Improving a minibinder against a winged helix-turn-helix domain

The target is a winged helix-turn-helix domain from Pedobacter africanus.

Target sequence: MEQNKLPESFTDNLDFIAQGLHGRPITVDYAQEWKISEANAKLLLEYLYRSGRVEIAWLPEMQELCYVNKGYTVN

Starting binder: SLKFESEEDEEYLMAVIAIVTAAIKVKPLKKIDYSKLSPAEKELVRLYEEALKAETEDEMIEIGKKIIKILQQ

Backbone model:
């Protein structure tokens, strides 16, 4: 693997996961929603952020920084 | 593009992605009559439930590989 690039089918999976984010606070642990460990949830969320699929935005209603999908912030 | 520090780290992330994808896809399937699920959908449900019981990274990777095969069909 010369580039840290997942197979093309995983691009669709990553986009699918990112679109499911609903502006939850950064301190909210998606681990419970996905029923995976906190470490694995952090690993996935960091990958989504580093790959440009999600952003961190301040949401006034939550009064916290939240993960949001990339399309959310563009609109 | 992102870098993986090892091939095992890449395999593990792929497994996590697959399992989370399965978690999301399985949720509505459990609301449908089981007899109406396709063979692939039935296998996805089974594999996701097996992933919930995994206790080691190696188990996660192996289950993730099976889920990946289903998702690529």
């Amino acid at each position: 693997m010369e580039q840290n690039k997942l197979p093309e089918s995983f691009t669709d999976n990553l986009d699918f996961i990112a679109q499911g984010l609903h502006g939850r606070p950064i301190t909210v642990d998606y681990a419970q929603e996905w029923k995976i460990s906190e470490a694995n949830a952090k690993l996935l969320l960091e990958y989504l952020y580093r790959s440009g699929r999600v952003e961190i935005a301040w949401l006034p209603e939550m009064q916290e920084l939240c993960y949001v999908n990339k399309g959310y912030t563009v609109n | 593009s992102l870098k993986f520090e090892s091939e095992e780290d890449e395999e593990y992330l792929m497994a996590v992605i697959a399992i989370v994808t399965a978690a999301i896809k399985v949720k509505p399937l459990k609301k449908i009559d089981y007899s109406k699920l396709s063979p692939a959908e039935k296998e996805l449900v089974r594999l996701y439930e097996e992933a919930l019981k995994a206790e080691t990274e190696d188990e996660m990777i192996e289950i993730g590989k099976k889920i990946i095969k289903i998702l690529q069909q």

All structures and outcomes here are computed predictions, not experimental measurements.

1. What does Lys3→Glu + Thr21→Ala + Ala51→Ile do to the starting binder? Lys3 grazes target Arg50, Thr21 rests against target Asn13 and Phe16, and Ala51 has no stable contact. The variant ranks far lower and cannot be placed reliably. Trimming Thr21 may remove useful packing, though the other replacements could also contribute.

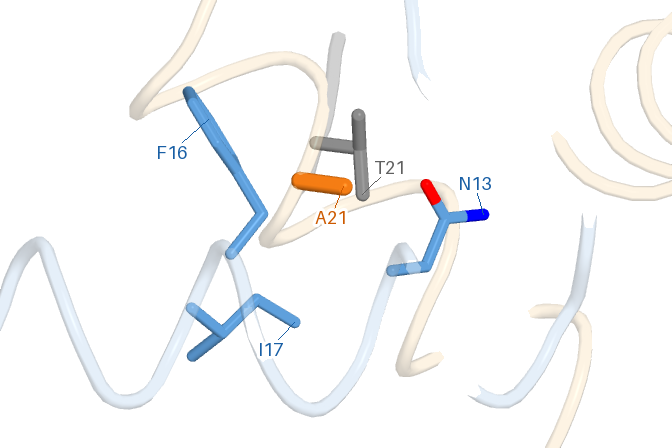
Thr21→Ala near target Asn13, Phe16 and Ile17, with old side chains gray, new ones orange and target residues blue. These views use one predicted model apiece and draw its polar contacts as dashes; the text goes by what most predictions agree on, which may be fewer bonds.

2. How does Phe4→Leu + Ile19→Val + Leu71→Arg fare? Phe4 lies against target Leu6 and Tyr47, while Ile19 and Leu71 only brush target Ile36 and Asn13, respectively. It ranks much worse, with no dependable binding mode. Leucine may cover less hydrophobic surface than the ring.

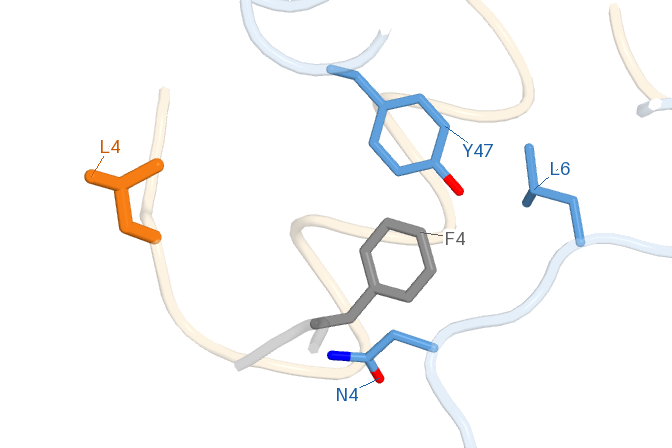
Phe4→Leu, overlaid on the earlier pose, with target Asn4, Leu6 and Tyr47.

3. What follows from Ile17→Glu + Thr21→Tyr + Tyr48→Asp? Ile17 meets target Phe10 and Leu14, Thr21 meets target Asn13 and Phe16, and Tyr48 hydrogen-bonds to the backbone of target Trp34. Predicted affinity is far lower, and placement is uncertain. Burying glutamate among hydrophobic residues is probably costly, and aspartate lacks tyrosine's reach.

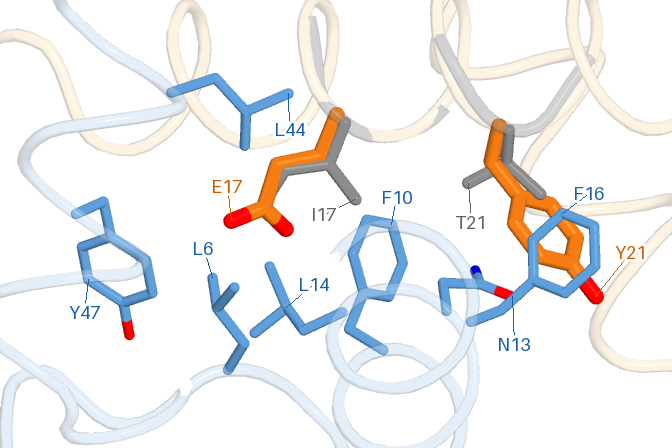
Ile17→Glu + Thr21→Tyr, overlaid on the earlier pose, near target Phe10, Asn13, Leu14 and Phe16.

4. Where does Lys3→Ser + Glu7→Lys + Lys25→Met rank? Lys3 skims target Arg50, Glu7 has no regular partner, and Lys25 leans on target Phe16. The variant ranks higher and becomes the running best. Met25 keeps the contact, while Ser3 and Lys7 make no lasting ones. An uncharged, greasy side chain plausibly suits the ring better, although its contribution is not isolated.

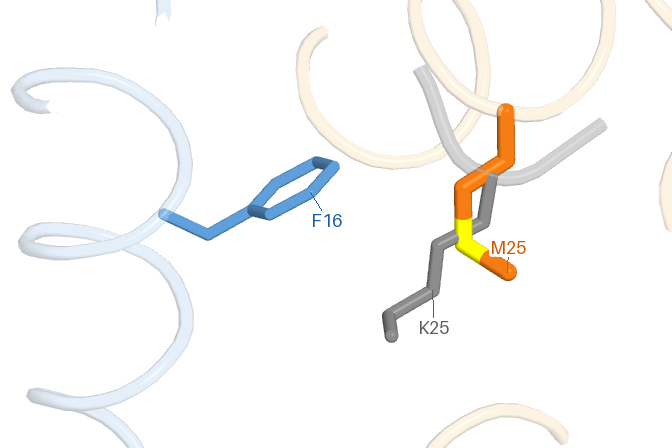
Lys25→Met beside target Phe16.

5. With those replacements carried forward, what does Leu13→Ile + Ala18→Leu do? Leu13 sits against target Leu43 and Tyr47, and Ala18 makes no consistent contact. The pair is predicted to be strongly deleterious, leaving no credible pose. Isoleucine's branch near the backbone may fit poorly, or Leu18 may crowd its surroundings.

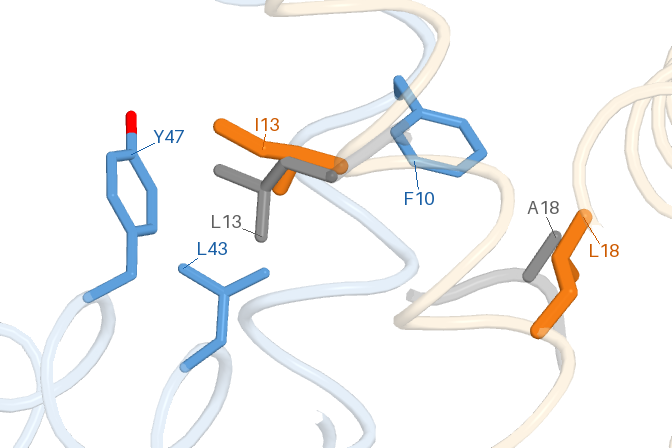
Leu13→Ile + Ala18→Leu, overlaid on the earlier pose, with target Phe10, Leu43 and Tyr47.

6. What is the effect of Phe4→Met + Thr21→Met? In the running best, Phe4 only grazes target Asn4, while Thr21 contacts target Asn13 and Phe16. The variant ranks far worse, and its position is unresolved. With both smaller and larger residues now tried, position 21 may need threonine's particular shape.

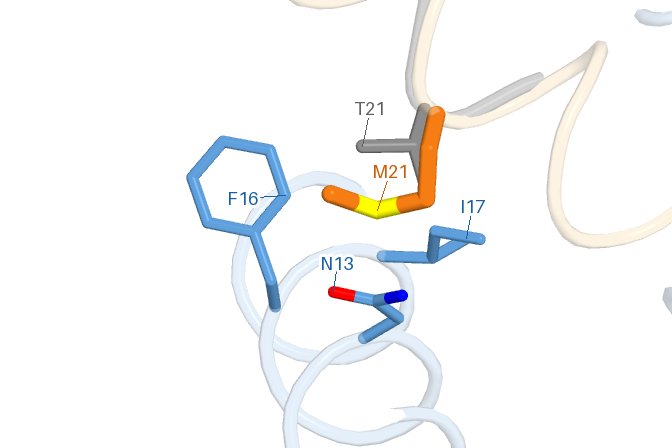
Thr21→Met near target Asn13, Phe16 and Ile17.

7. How does Leu13→Phe + Lys30→Met + Gln72→Leu compare? Leu13 touches target Leu43 and Tyr47, Lys30 has no stable partner, and Gln72 brushes target Ser9. It ranks lower. Phe13 keeps both partners and adds target Leu44, Leu72 settles against target Ser9, and binder Val20 reaches target Ile36, while Met30 stays unengaged. These added contacts do not explain the decline.

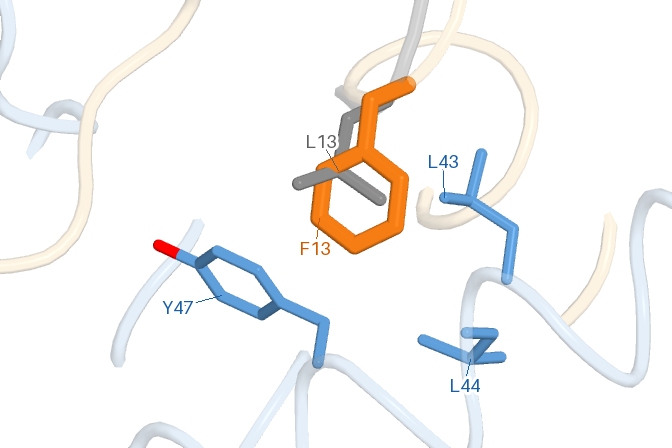
Leu13→Phe with target Leu43, Leu44 and Tyr47.

8. What happens with Ala18→Val + Leu52→Met? Ala18 has no steady partner, and Leu52 rests on target Lys35. The variant is predicted to bind more weakly. Val18 skims target Asn13, Met52 loses its contact, and the binder shifts. Binder Thr21 gains a hydrogen bond to target Asn13, and binder Leu44 and Val45 reach target Leu6. Those gains apparently fail to offset other losses: binder Tyr48's bond to target Trp34 and binder Leu2's contact with target Ser51.

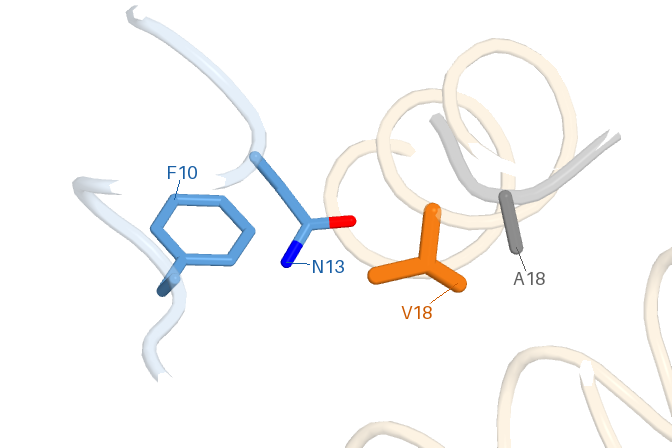
Ala18→Val near target Phe10 and Asn13.

9. What comes of Tyr12→Ser + Val16→Gln? Tyr12 hydrogen-bonds to target Asn40 and lies against it and target Leu43; Val16 also touches that asparagine. The variant ranks much lower, without a trustworthy pose. Both new residues can hydrogen-bond, but probably cannot reproduce the packing of the ring and valine.

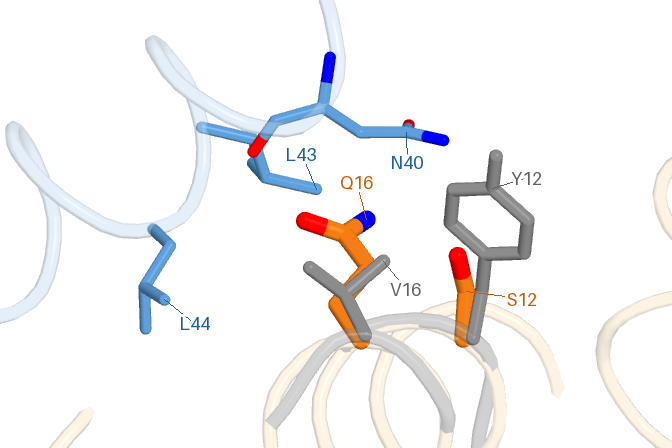
Tyr12→Ser + Val16→Gln, overlaid on the earlier pose, with target Asn40, Leu43 and Leu44.

10. How does the binder respond to Val20→Phe + Thr21→Ile + Ile24→Arg? Val20 nestles among target Ile17, Trp34 and Leu44, Thr21 meets target Asn13 and Phe16, and Ile24 covers target Phe16 and Ile17. Predicted affinity is much lower, and no clear arrangement emerges. Extra bulk and a charge likely disrupt this largely hydrophobic patch.

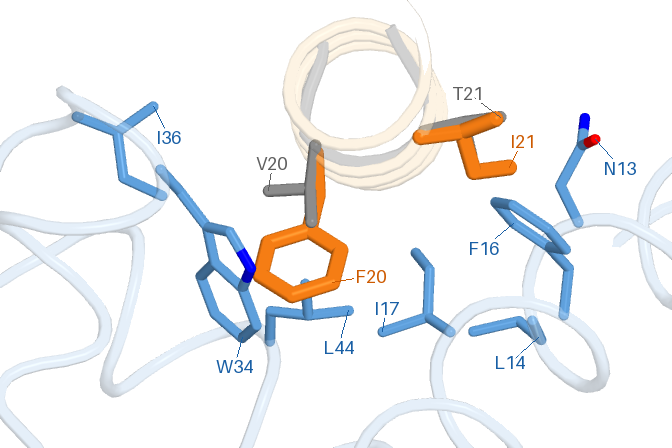
Val20→Phe + Thr21→Ile, overlaid on the earlier pose, near target Phe16, Ile17, Trp34 and Leu44.

11. What does Ile19→Leu + Ala23→Lys + Tyr48→His change? Ile19 brushes target Ile36, Ala23 touches target Trp34, and Tyr48 hydrogen-bonds to that tryptophan's backbone. The variant ranks far lower and has no reliable placement. Lysine may not fit alanine's space, and histidine may fall short of the backbone.

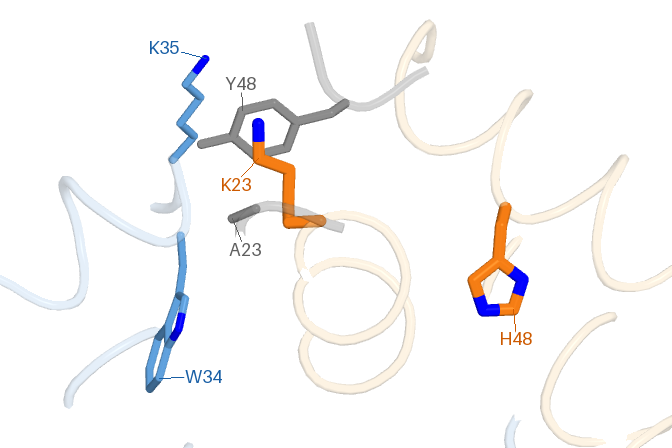
Ala23→Lys + Tyr48→His beside target Trp34 and Lys35.

12. Where does Val20→Tyr + Thr21→Leu + Ile68→Trp land? Val20 contacts target Ile17, Trp34 and Leu44, Thr21 contacts target Asn13 and Phe16, and Ile68 contacts target Phe10. It ranks much worse, with the pose left uncertain. Every replacement enlarges an interface residue, so crowding is a reasonable inference.

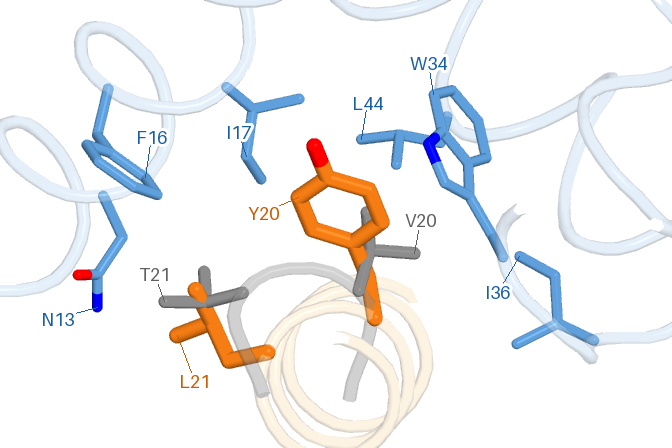
Val20→Tyr + Thr21→Leu near target Asn13, Phe16, Ile17, Trp34 and Leu44.

13. What results from Glu10→Met + Ile68→Ala? Glu10 skims target Lys5 and Leu6, and Ile68 lies against target Phe10. The variant is predicted to bind far more tightly and becomes the running best. Met10 fits along target Asn4, Lys5 and Leu6, and Ala68 still touches target Phe10. Binder Val16 gains target Leu44, and binder Ile17 gains target Leu6. Methionine probably suits this loop's nonpolar surface, while alanine may allow closer seating; their effects cannot be separated.

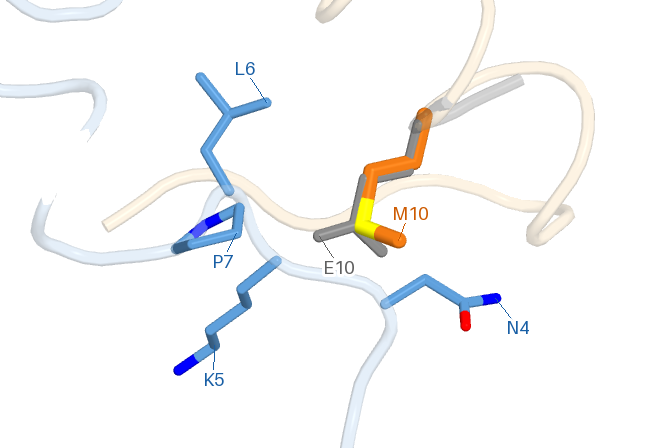
Glu10→Met alongside target Asn4, Lys5, Leu6 and Pro7.

14. From this new base, how does Met14→Leu + Thr21→Ile + Ala23→Asn perform? Met14 contacts target Leu6, Pro7 and Phe10, Thr21 contacts target Asn13 and Phe16, and Ala23 contacts target Trp34. It ranks far worse and adopts a different pose. Leu14 now meets target Glu46, Tyr47 and Arg50, Ile21 meets target Asn40 and Leu44, and Asn23 hydrogen-bonds to target Asn13. This wholesale change of partners suggests that the original fit is no longer favorable.

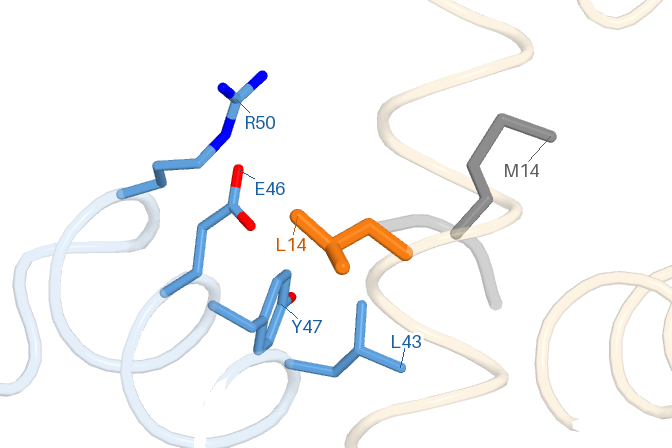
Met14→Leu, with the old binder overlaid on the new pose, near target Leu43, Glu46, Tyr47 and Arg50.

15. What about Phe4→Glu + Tyr12→Thr + Val20→Ile? Phe4 now hydrogen-bonds through its backbone to target Asn4 and lies against target Asn4, Leu6 and Tyr47. Tyr12 bonds to target Asn40 and touches target Leu43, while Val20 sits among target Ile17, Trp34 and Leu44. The combination is predicted to be highly deleterious, with no convincing pose. Losing the aromatic rings could suffice, so isoleucine's role is unclear.

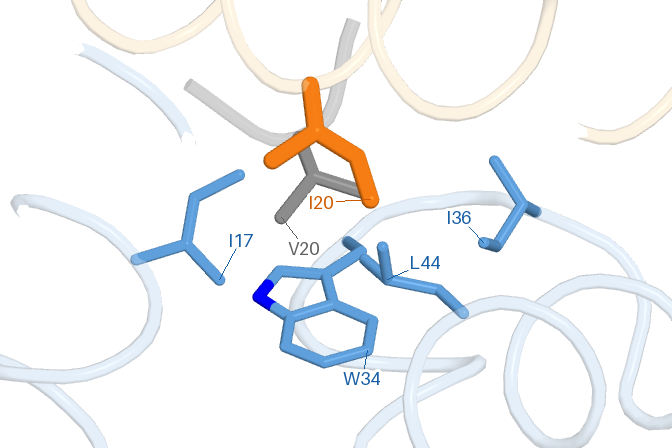
Val20→Ile among target Ile17, Trp34, Ile36 and Leu44.

16. How does Ser1→Arg + Lys7→Ala + Gln72→Arg rank? Ser1 grazes target Lys5, Lys7 grazes target Asn4, and Gln72 rests against target Ser9 with a hydrogen bond. It ranks much lower, and the binder shifts. Arg1 brushes target Leu43, while Ala7 and Arg72 have no stable contacts. Binder Ile17, Met25 and Glu41 pick up target Asn13, Pro7 and Leu6, respectively, but binder Met10 leaves the target loop. That loss and the broken bond to target Ser9 probably outweigh the gains.

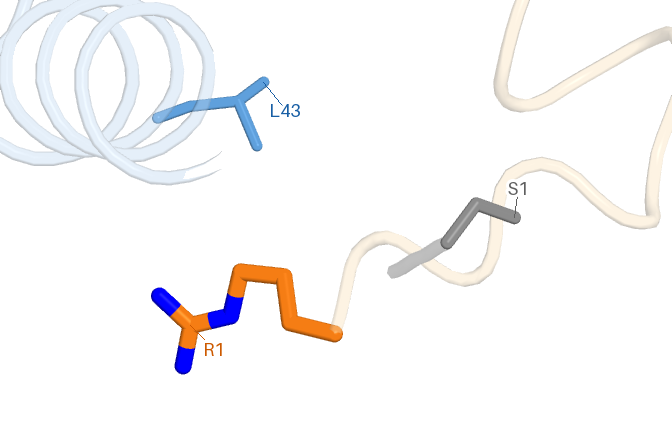
Ser1→Arg, with the old binder overlaid on the new pose, near target Leu43.

17. What does Ser3→Lys + Val20→Ile + Thr21→Ile bring? Ser3 now touches target Lys5, Val20 meets target Ile17, Trp34 and Leu44, and Thr21 meets target Asn13 and Phe16. Predicted affinity is far lower, and the complex is poorly defined. Even modest growth at positions 20 and 21 may overfill the site, and Lys3 could repel target Lys5.

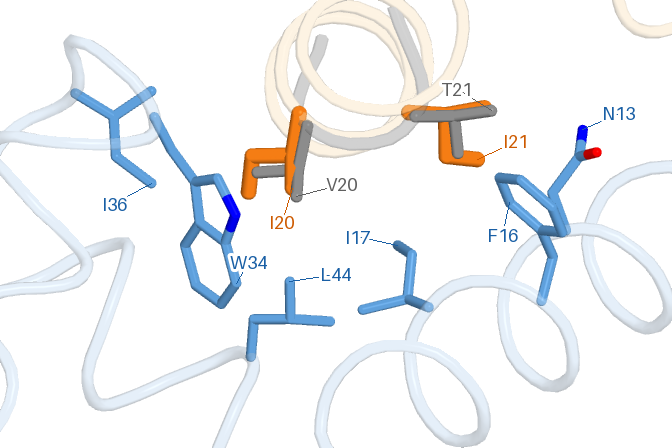
Val20→Ile + Thr21→Ile near target Asn13, Phe16, Ile17, Trp34 and Leu44.

18. What is the outcome of Ser1→Glu + Phe4→Leu + Met10→Glu? Ser1 skims target Lys5. Phe4 bonds to target Asn4 and touches target Leu6 and Tyr47, and Met10 lines target Asn4, Lys5 and Leu6. The variant ranks far worse. Glu1 has no lasting contact, Leu4 retains only target Tyr47, and Glu10 merely brushes target Lys5 and Leu6. Binder Val16 loses target Leu44, and binder Ile17 loses target Leu6. This reversal of variant 13's contact gains supports a role for Met10, without isolating it.

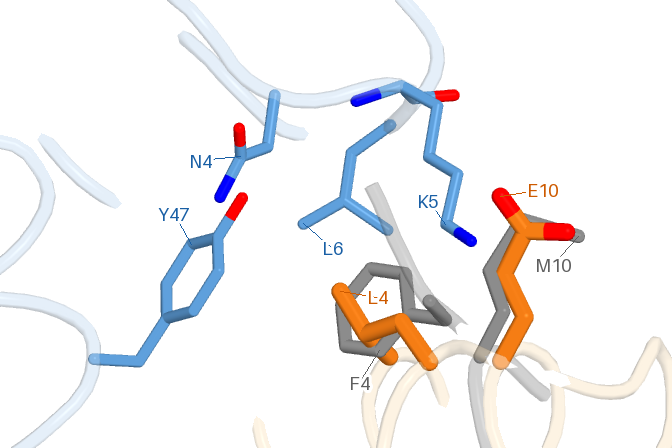
Phe4→Leu + Met10→Glu with target Asn4, Lys5, Leu6 and Tyr47.

The best design overall is variant 13, carrying Lys3→Ser + Glu7→Lys + Glu10→Met + Lys25→Met + Ile68→Ala. It ranks far better than the start, and its interface is predicted with confidence.

Final binder: SLSFESKEDMEYLMAVIAIVTAAIMVKPLKKIDYSKLSPAEKELVRLYEEALKAETEDEMIEIGKKIAKILQQ

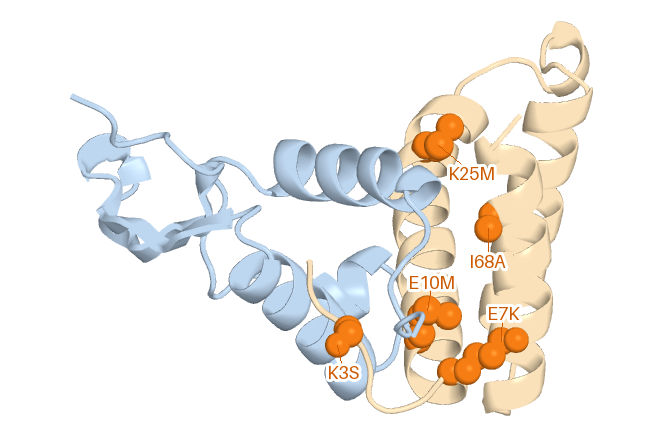
The final complex, with the target pale blue, the binder pale orange and side chains that differ from the start as orange spheres.

The predictions favor a closely fitted, mostly hydrophobic face on the binder's first helix. Binder Leu13 covers target Leu43 and Tyr47, binder Met14 and Ile17 cover target Leu6 and Phe10, and binder Ile24 and Met25 meet target Phe16. Compact residues are preferred at binder Val16, Val20, Thr21 and Ala23, and alanine suffices at binder position 68. Along the target's N-terminal loop, the favored binder residues are aromatic Phe4 and flexible, nonpolar Met10. Hydrogen bonds from binder Tyr12, Tyr48 and Gln72 secure target Asn40, the Trp34 backbone and Ser9, respectively.

Because replacements always come in groups, these preferences remain inferences. The predictions argue against enlarging binder Val20, replacing binder Thr21, giving up the binder's interface aromatics, or putting charges into the hydrophobic patch. They favor covering the target's loop while keeping the central fit intact.